# Mutating a minibinder against a thioesterase domain-containing protein

The target is a thioesterase domain-containing protein from Bacillota.

Target sequence: MIGEKVVLRYRMSAGDAHYAGQLVEGAHIVTAWGDVGTELAIRLFGDESLFVGYSEVRYTAPVYSGDWMEYSGWIEKVGNTSLTCHFEAHKVMGLADRDGKKGLADSAADVYPEPILCAYGTGTLMVKKDLQRPEFGDPKFQVR

Starting binder: GVMTEDELQDALDESVEKADEKYPASQEILAETYQEVLAEVAGKDVTKEEFVEKFMKKMEKKMS

Predicted complex (target, then binder):
Amino acid sequence: MIGEKVVLRYRMSAGDAHYAGQLVEGAHIVTAWGDVGTELAIRLFGDESLFVGYSEVRYTAPVYSGDWMEYSGWIEKVGNTSLTCHFEAHKVMGLADRDGKKGLADSAADVYPEPILCAYGTGTLMVKKDLQRPEFGDPKFQVR
Amino acid sequence: GVMTEDELQDALDESVEKADEKYPASQEILAETYQEVLAEVAGKDVTKEEFVEKFMKKMEKKMS
Repeated sequence: MIGEKVVLRYRMSAGDAHYAGQLVEGAHIVTAWGDVGTELAIRLFGDESLFVGYSEVRYTAPVYSGDWMEYSGWIEKVGNTSLTCHFEAHKVMGLADRDGKKGLADSAADVYPEPILCAYGTGTLMVKKDLQRPEFGDPKFQVR
Repeated sequence: GVMTEDELQDALDESVEKADEKYPASQEILAETYQEVLAEVAGKDVTKEEFVEKFMKKMEKKMS
């Protein structure tokens, strides 16, 4: 389980934008990481868990409506009743001509040759012992 | 020194295990208590043992 990556992909809608109608607020990234961490906890312990906090969250590039984001994470440390995970958010596709200066259609979009890191963080989730399910030590439930 | 992330995870584990042995505590109460102790010890030199002691005192109040 340690180091095995979970990935969720979302397209940012106009409804996800917060400021001037394009910029997506950073809290959206943390919400998506909640789902990533929950999947890791299910695969490890068979329980959705509770997040107990993040030790670090850093934003490294803006996210806009129309961006296609990959939210990813993996377990760095398994405790007796906890898992500590590293999380990342990358934009992987987006609109090609947001300011209209290239003369492209409004729907023109690019696949980026390298994903752009927009955030990273570290968070911890808890599953108390009596809620942990023994069958989830079985390799077939581990993240691939 | 201030507790590292690894030391905090170890403190969480020990706190949860001790509280769960003594009380019929929900995951929500355990998580809330952890967050309260974190706020109390923020930026201070606290050992894991002191963290666990604070955790258990808060649990006693919540469960009594």

Every complex described here is a computed model, and every binding outcome is predicted from such models, not measured.

1. Do E5→F, A25→L and Q27→S make this a better binder? No, it is predicted to be far worse than the starting design, our first incumbent. There, binder E5 hydrogen-bonds to target S55, and binder A25 and Q27 both hydrogen-bond to target K128. Q27 also nestles against target M126, V127 and L131. The mutant cannot be placed reliably on the target, so its contacts are unknown.

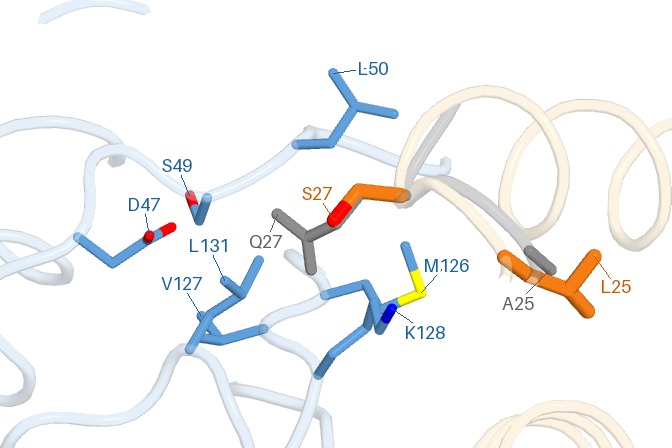
Q27→S and A25→L near target M126, V127, K128 and L131, with old side chains gray, new ones orange and target residues blue. Each close-up shows one of several predicted models, with close polar atoms joined by dashes; the text goes by what most predictions agree on, which may be fewer bonds.

2. Are D6→N, Y34→F and K48→A likely to strengthen binding? No, they are predicted to weaken it. Binder position 6 keeps its backbone hydrogen bond to target K77, position 34 still rests on target V52, and position 48 has no lasting contact before or after. The contacts do not explain the loss.

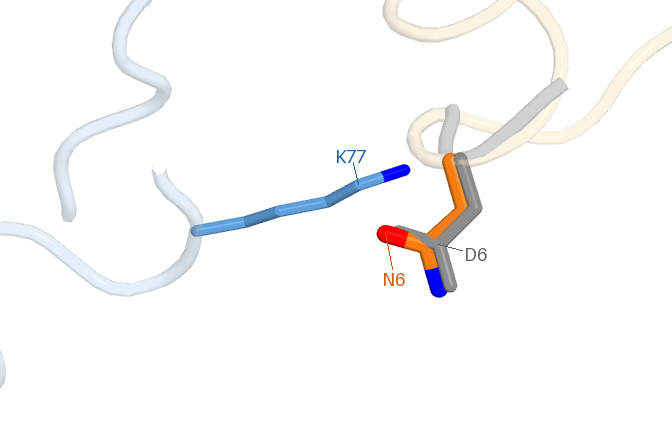
D6→N beside target K77.

3. Should I prioritize Q27→E, L30→R and A31→I when choosing which binders to make? No, predicted binding falls sharply. In the incumbent, binder Q27 and L30 lie against target M126 and K128, and binder A31 touches target L50. The mutations bring charge and bulk to this partly nonpolar patch, which may suit it poorly, but there is no trustworthy pose to confirm that.

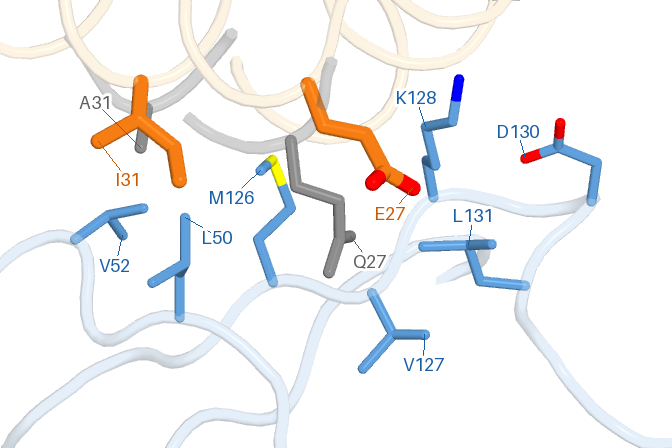
Q27→E and A31→I, laid onto the incumbent's pose, near target L50, V52, M126 and K128.

4. Is the set L12→F, D13→A and Y34→W a gain-of-affinity change? No, it greatly reduces predicted affinity. Binder D13 hydrogen-bonds to target N80, T81 and S82, which an alanine side chain cannot do. Binder L12 and Y34, both near target V52, also grow larger. Lost bonds or crowding could each explain why the model finds no convincing placement.

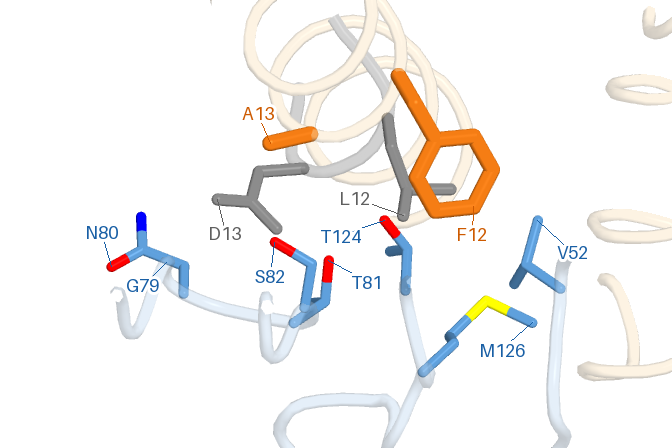
D13→A and L12→F near target V52, N80, T81, S82 and M126.

5. Do D13→E, L30→G and Y34→T weaken or strengthen the binder's grip? They weaken the predicted grip severely. Glutamate keeps the charge of binder D13 but may reach too far for the target loop around T81. Glycine and threonine remove bulk that lay against target M126, K128 and V52, and glycine tends to destabilize helices. The mutant's pose is uncertain, so these remain possibilities.

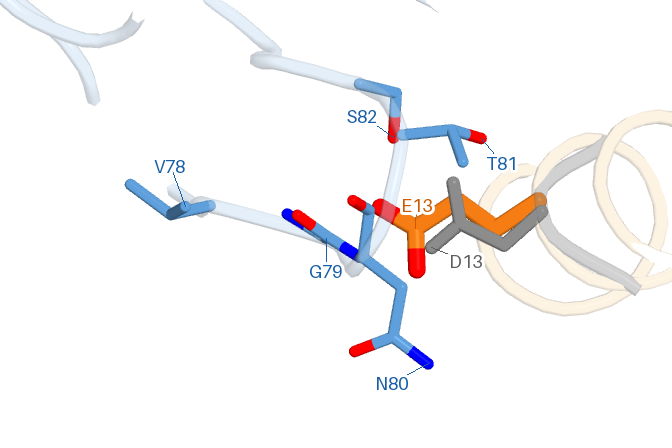
D13→E, laid onto the incumbent's pose, beside target G79, N80, T81 and S82.

6. Do E5→N, Q9→N and E17→D make this a better binder? No, it is predicted to be about the same, and the starting design stays the incumbent. Binder N9 hydrogen-bonds to target T84 and T124, where glutamine reached target K77, S82 and T84. Binder D17 keeps the bond to target N80, while binder N5 touches target S55 without bonding to it. The changes may be individually neutral or may cancel.

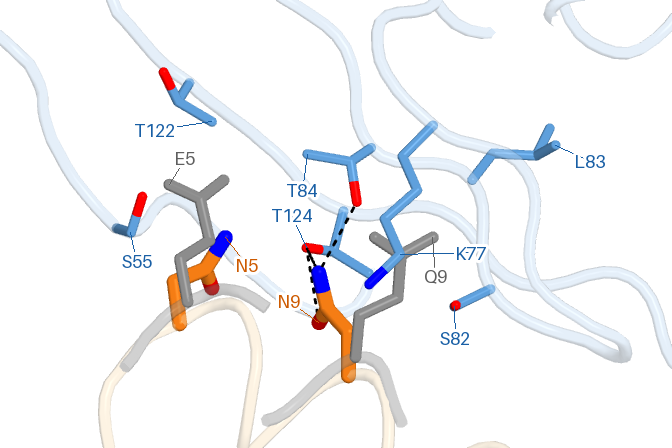
Q9→N and E5→N near target S55, K77, S82, T84 and T124.

7. Are E5→Y, V16→Q and Q35→R likely to strengthen binding? No, they are expected to weaken it greatly. Binder V16 sits against target T81, M126 and K128, where a longer, polar glutamine may fit badly. The other mutations replace binder residues that hydrogen-bond to target S55 and the backbone of target V52. No dependable pose emerges, and the effects cannot be separated.

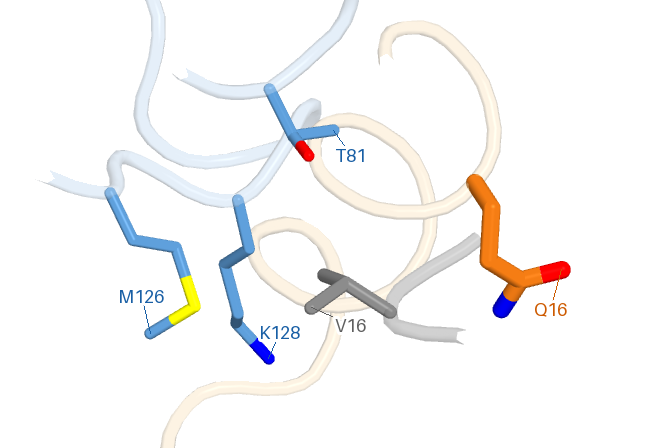
V16→Q, laid onto the incumbent's pose, near target T81, M126 and K128.

8. Should I prioritize Q9→N, E17→D and A31→L? Yes, predicted binding rises, and this design becomes the incumbent. Binder N9 again bonds to target T84 and T124, and binder D17 to target N80. Where alanine touched only target L50, binder L31 also reaches target V52 and M126. Fuller coverage of this nonpolar patch is a plausible source of the gain, although design 6 also differs at position 5, so the comparison does not isolate leucine.

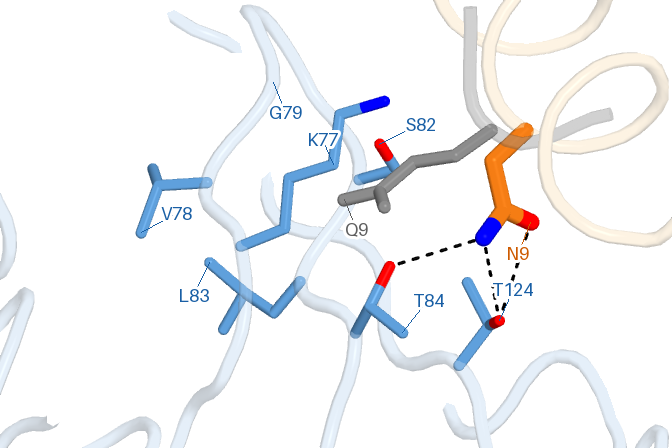
Q9→N among target K77, S82, T84 and T124.

9. Is the set N9→D, D20→A and Q35→L a gain-of-affinity change? No, computed affinity drops steeply. Binder A20 cannot form aspartate's salt bridge with target K128. Binder D9 keeps the hydrogen bonds to target T84 and T124 but loses the packing against T124, and binder L35 only grazes target V52. The bond from binder E5 to target S55 also disappears. The missing salt bridge is one reasonable suspect among several.

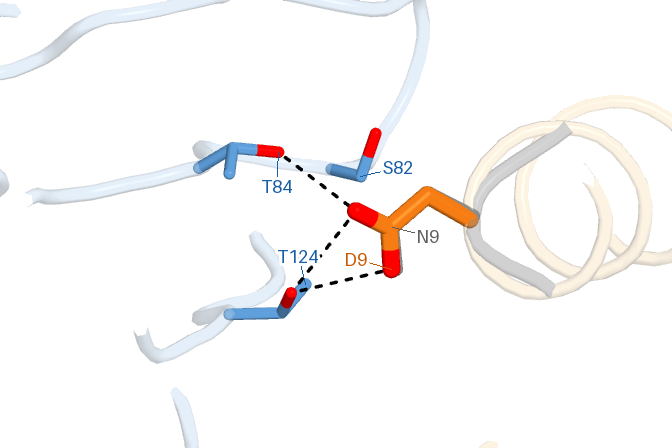
N9→D beside target S82, T84 and T124.

10. Do N9→D, Q27→N and T47→S weaken or strengthen the grip? They weaken the modeled grip greatly. Binder Q27 bonds to the backbone of target K128 while touching target L50, M126, V127 and L131, a span asparagine may be too short to cover. Binder position 9, which faces target T84 and T124, again gains a charge, and binder T47 has no stable contact to lose. The new pose is too uncertain to read.

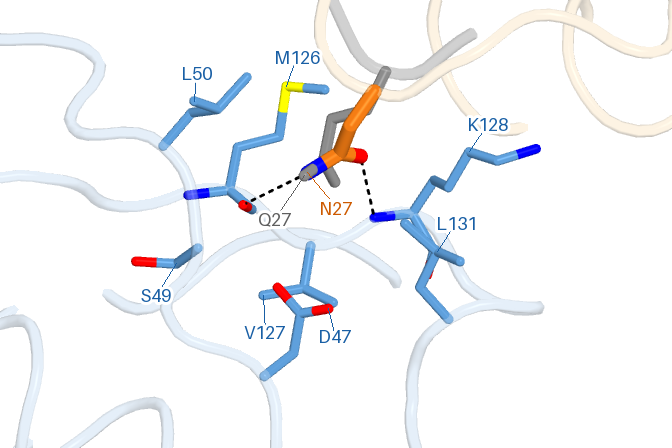
Q27→N near target L50, M126, V127, K128 and L131.

11. Do E5→I, N9→Q and D17→E make this a better binder? No, the prediction is a worse one. Binder Q9 and E17 recover their original contacts, with Q9 reaching target K77 and S82 in place of T124. Binder I5 touches target S55 but cannot hydrogen-bond through its side chain. Binder D13 even gains bonds to target N80 and T81, so added hydrogen bonds are no guarantee of improvement.

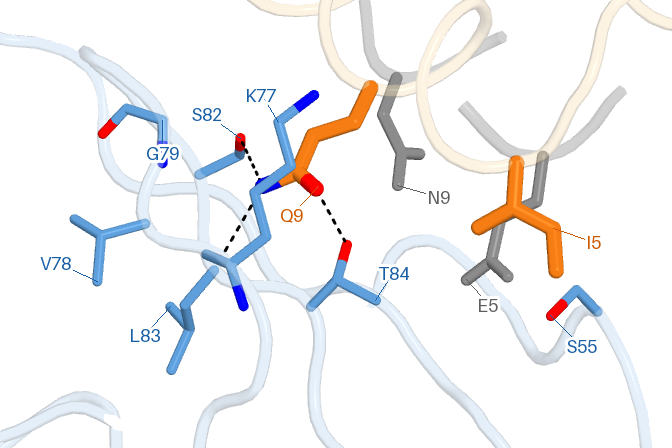
N9→Q and E5→I near target S55, K77, S82 and T84.

12. Are T4→S and L30→Y likely to strengthen binding? Yes, they are predicted to, and both join the incumbent. Binder position 4 makes no lasting target contact in either form, and binder Y30 lies against target K128, as leucine did. An aromatic ring can offer a broad face to lysine's long side chain, which may help, but the unchanged contacts do not establish a cause.

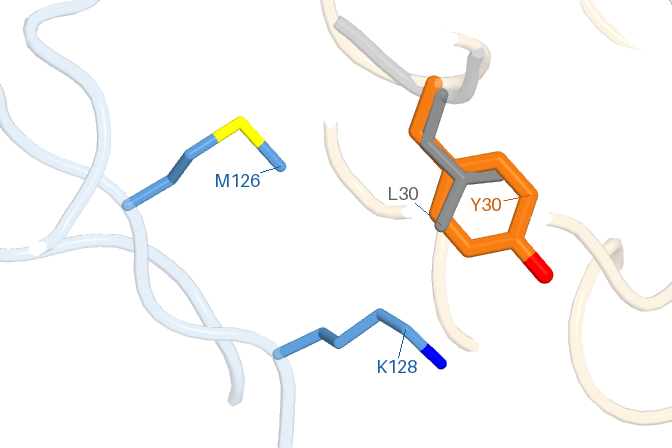
L30→Y beside target M126 and K128.

13. Should I prioritize E5→P, P24→G and K54→R? Yes, predicted binding rises, and all three are carried forward. Binder P5 rests on target S55 without glutamate's hydrogen bond, so that bond appears dispensable. Binder G24 brushes target K128, and binder R54 has no persistent contact. Elsewhere, binder D20 adds packing against target K128, though near the like-charged target D130, and binder L12 shifts from target M126 to V52. Proline may suit the start of the first helix, and glycine may let the loop adjust, but neither is tested alone.

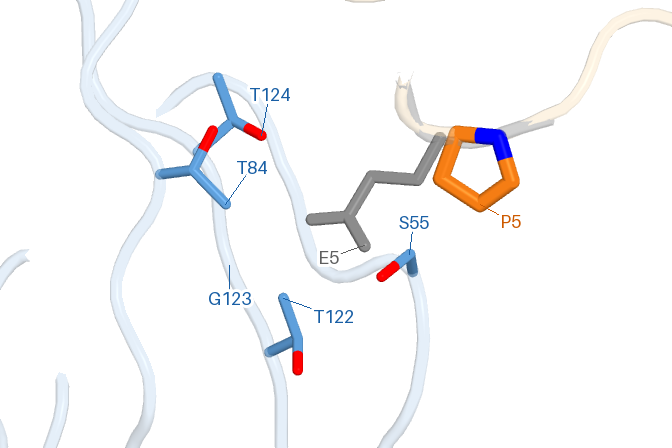
E5→P near target S55, T84, T122 and T124.

14. Is the pair N9→S and D17→E a gain-of-affinity change? No, predicted affinity is much lower. Binder S9 only skims the target, losing asparagine's hydrogen bonds to target T84 and T124. Binder E17 keeps the contacts with target N80, which points to serine's short reach as the likelier problem. New contacts from binder D13, V16 and Q27 do not compensate.

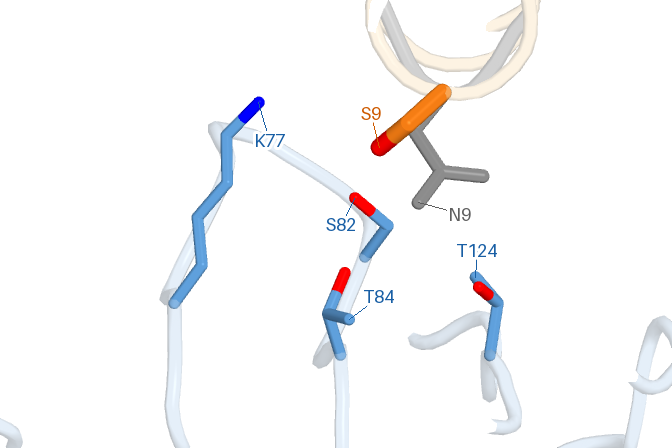
N9→S near target K77, S82, T84 and T124.

15. Do V16→I, Q27→D and A42→G weaken or strengthen the grip? They weaken the predicted grip by a wide margin. Binder I16 and D27 both pick up target M126, and D27 keeps the bond to the backbone of target K128. However, position 27 loses target L131, and binder Y30 comes away from target K128. Binder position 42 makes no regular contact. The backbone bond alone seems insufficient to replace what glutamine provides.

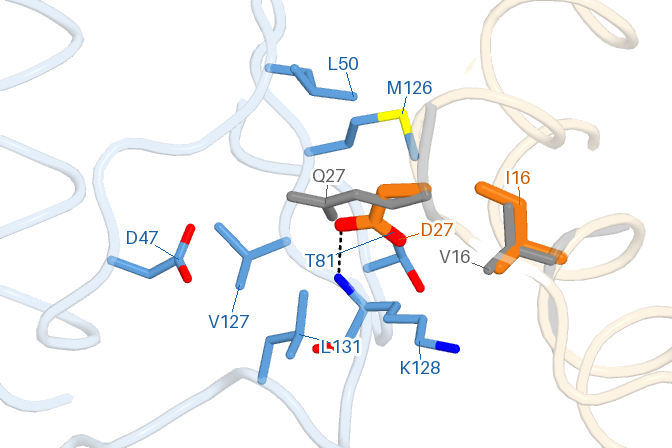
Q27→D and V16→I near target L50, T81, M126, K128 and L131.

16. Do D13→K, Q27→S and E28→M make this a better binder? No, it is predicted to be much worse. Lysine puts a long, positive side chain where binder D13 bonds to the backbone of target T81 and S82. Serine shortens the binder residue that spans target L50, K128 and L131, and methionine replaces another contact with target L50. Both polar sites are probably disturbed, though the model settles on no clear pose.

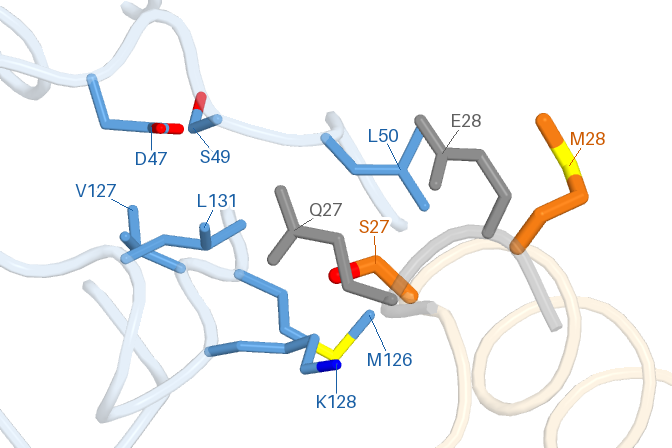
Q27→S and E28→M near target L50, M126, K128 and L131.

17. Are D13→A, A25→L and Y34→F likely to strengthen binding? No, a large loss is predicted. Binder A13 gives up the hydrogen bonds to target T81 and S82 and hardly reaches that loop. Binder L25 keeps its backbone bond to target K128, and binder F34 stays on target V52, while binder D17 and L31 lose some packing. The contacts implicate D13→A most, though Y34→F also appears in the unfavorable design 2.

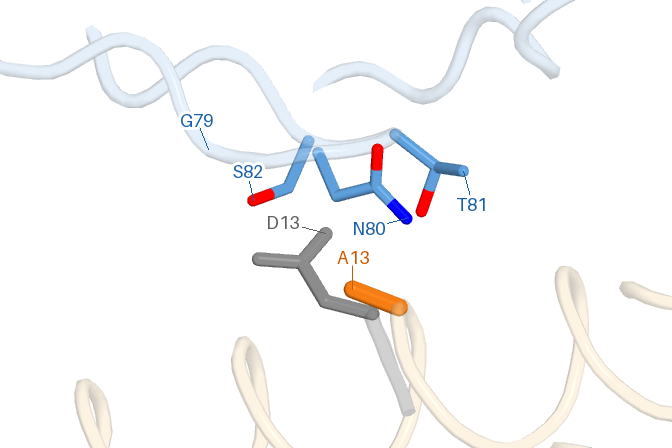
D13→A beside target G79, N80, T81 and S82.

18. Should I prioritize P5→T and Q27→L? No, expected binding falls a long way. Threonine replaces the proline resting on target S55. Leucine is close to glutamine in size but lacks the amide with which binder Q27 can bond to the backbone of target K128. Nonpolar bulk may not be enough there, although the mutant has no reliable pose to inspect.

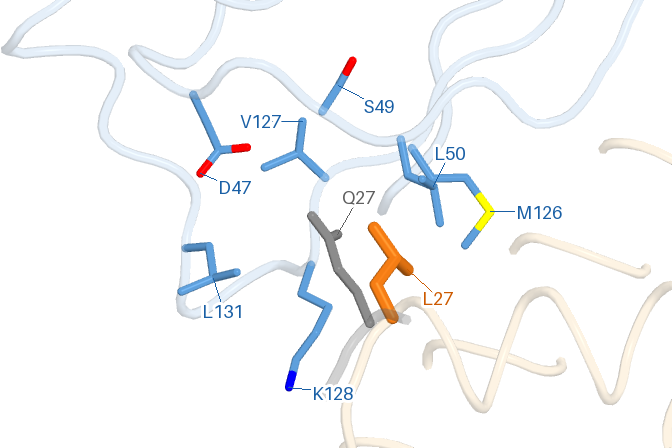
Q27→L near target L50, V127, K128 and L131.

19. Is the set D20→W, E28→W and L31→F a gain-of-affinity change? No, it cuts predicted affinity heavily. The binder loses the charge that pairs with target K128, and large rings replace binder E28 and L31, both of which lie against target L50. The lost salt bridge and crowding are plausible causes, but the complex cannot be modeled with confidence.

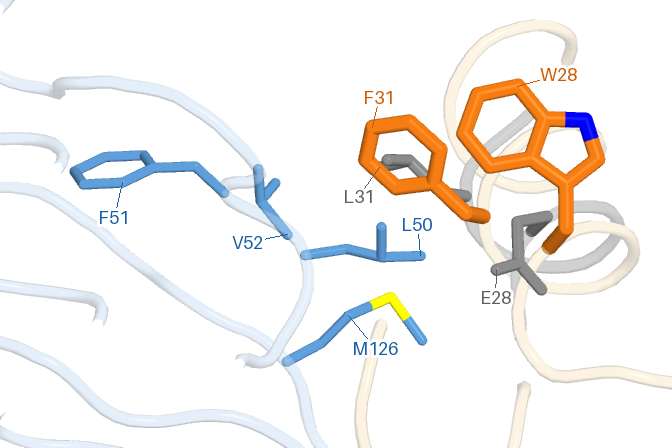
L31→F and E28→W near target L50, F51, V52 and M126.

The best design overall is design 13, which carries T4→S, E5→P, Q9→N, E17→D, P24→G, L30→Y, A31→L and K54→R. It is predicted to bind far better than the starting design, and its interface is modeled with confidence.

Final binder: GVMSPDELNDALDESVDKADEKYGASQEIYLETYQEVLAEVAGKDVTKEEFVERFMKKMEKKMS

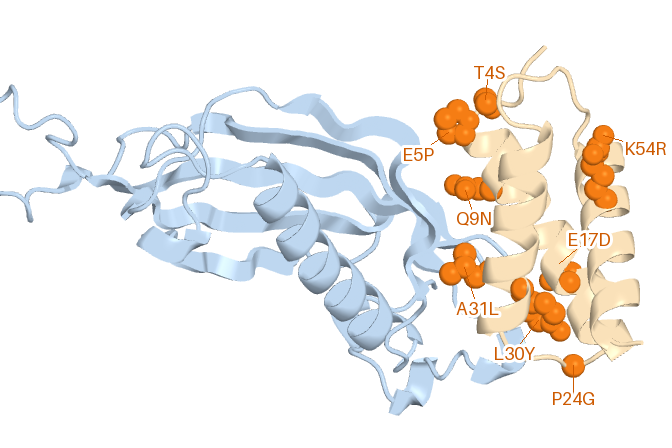
The final complex, with the target pale blue, the binder pale orange and the side chains that differ from the start as orange spheres.

What does this target want from a binder? Along the binder's first helix, the predictions favor compact polar side chains with just enough reach. Binder D13 bonds to target T81 and S82, binder N9 to target T84 and T124, and binder D17 to target N80. On either side, binder D10 and D20 form salt bridges with target K77 and K128, respectively. Binder P5, L12 and V16 add nonpolar packing against target S55, V52 and T81.

Along the second helix, the predictions favor glutamine at binder position 27, which combines a bond to the backbone of target K128 with packing against target L50 and L131. They also favor a design with leucine at 31, covering target L50, V52 and M126, and tyrosines at 30 and 34, against target K128 and V52.

Above all, the predictions argue against replacing binder D13 or Q27: every design that does so fares far worse, even with a close chemical relative. They also disfavor designs with serine or aspartate at binder position 9, without the acid at 20, or with large rings at 28 and 31. Because every design changes several residues together, these preferences are inferred from recurring patterns and contacts, and none is established for a single mutation.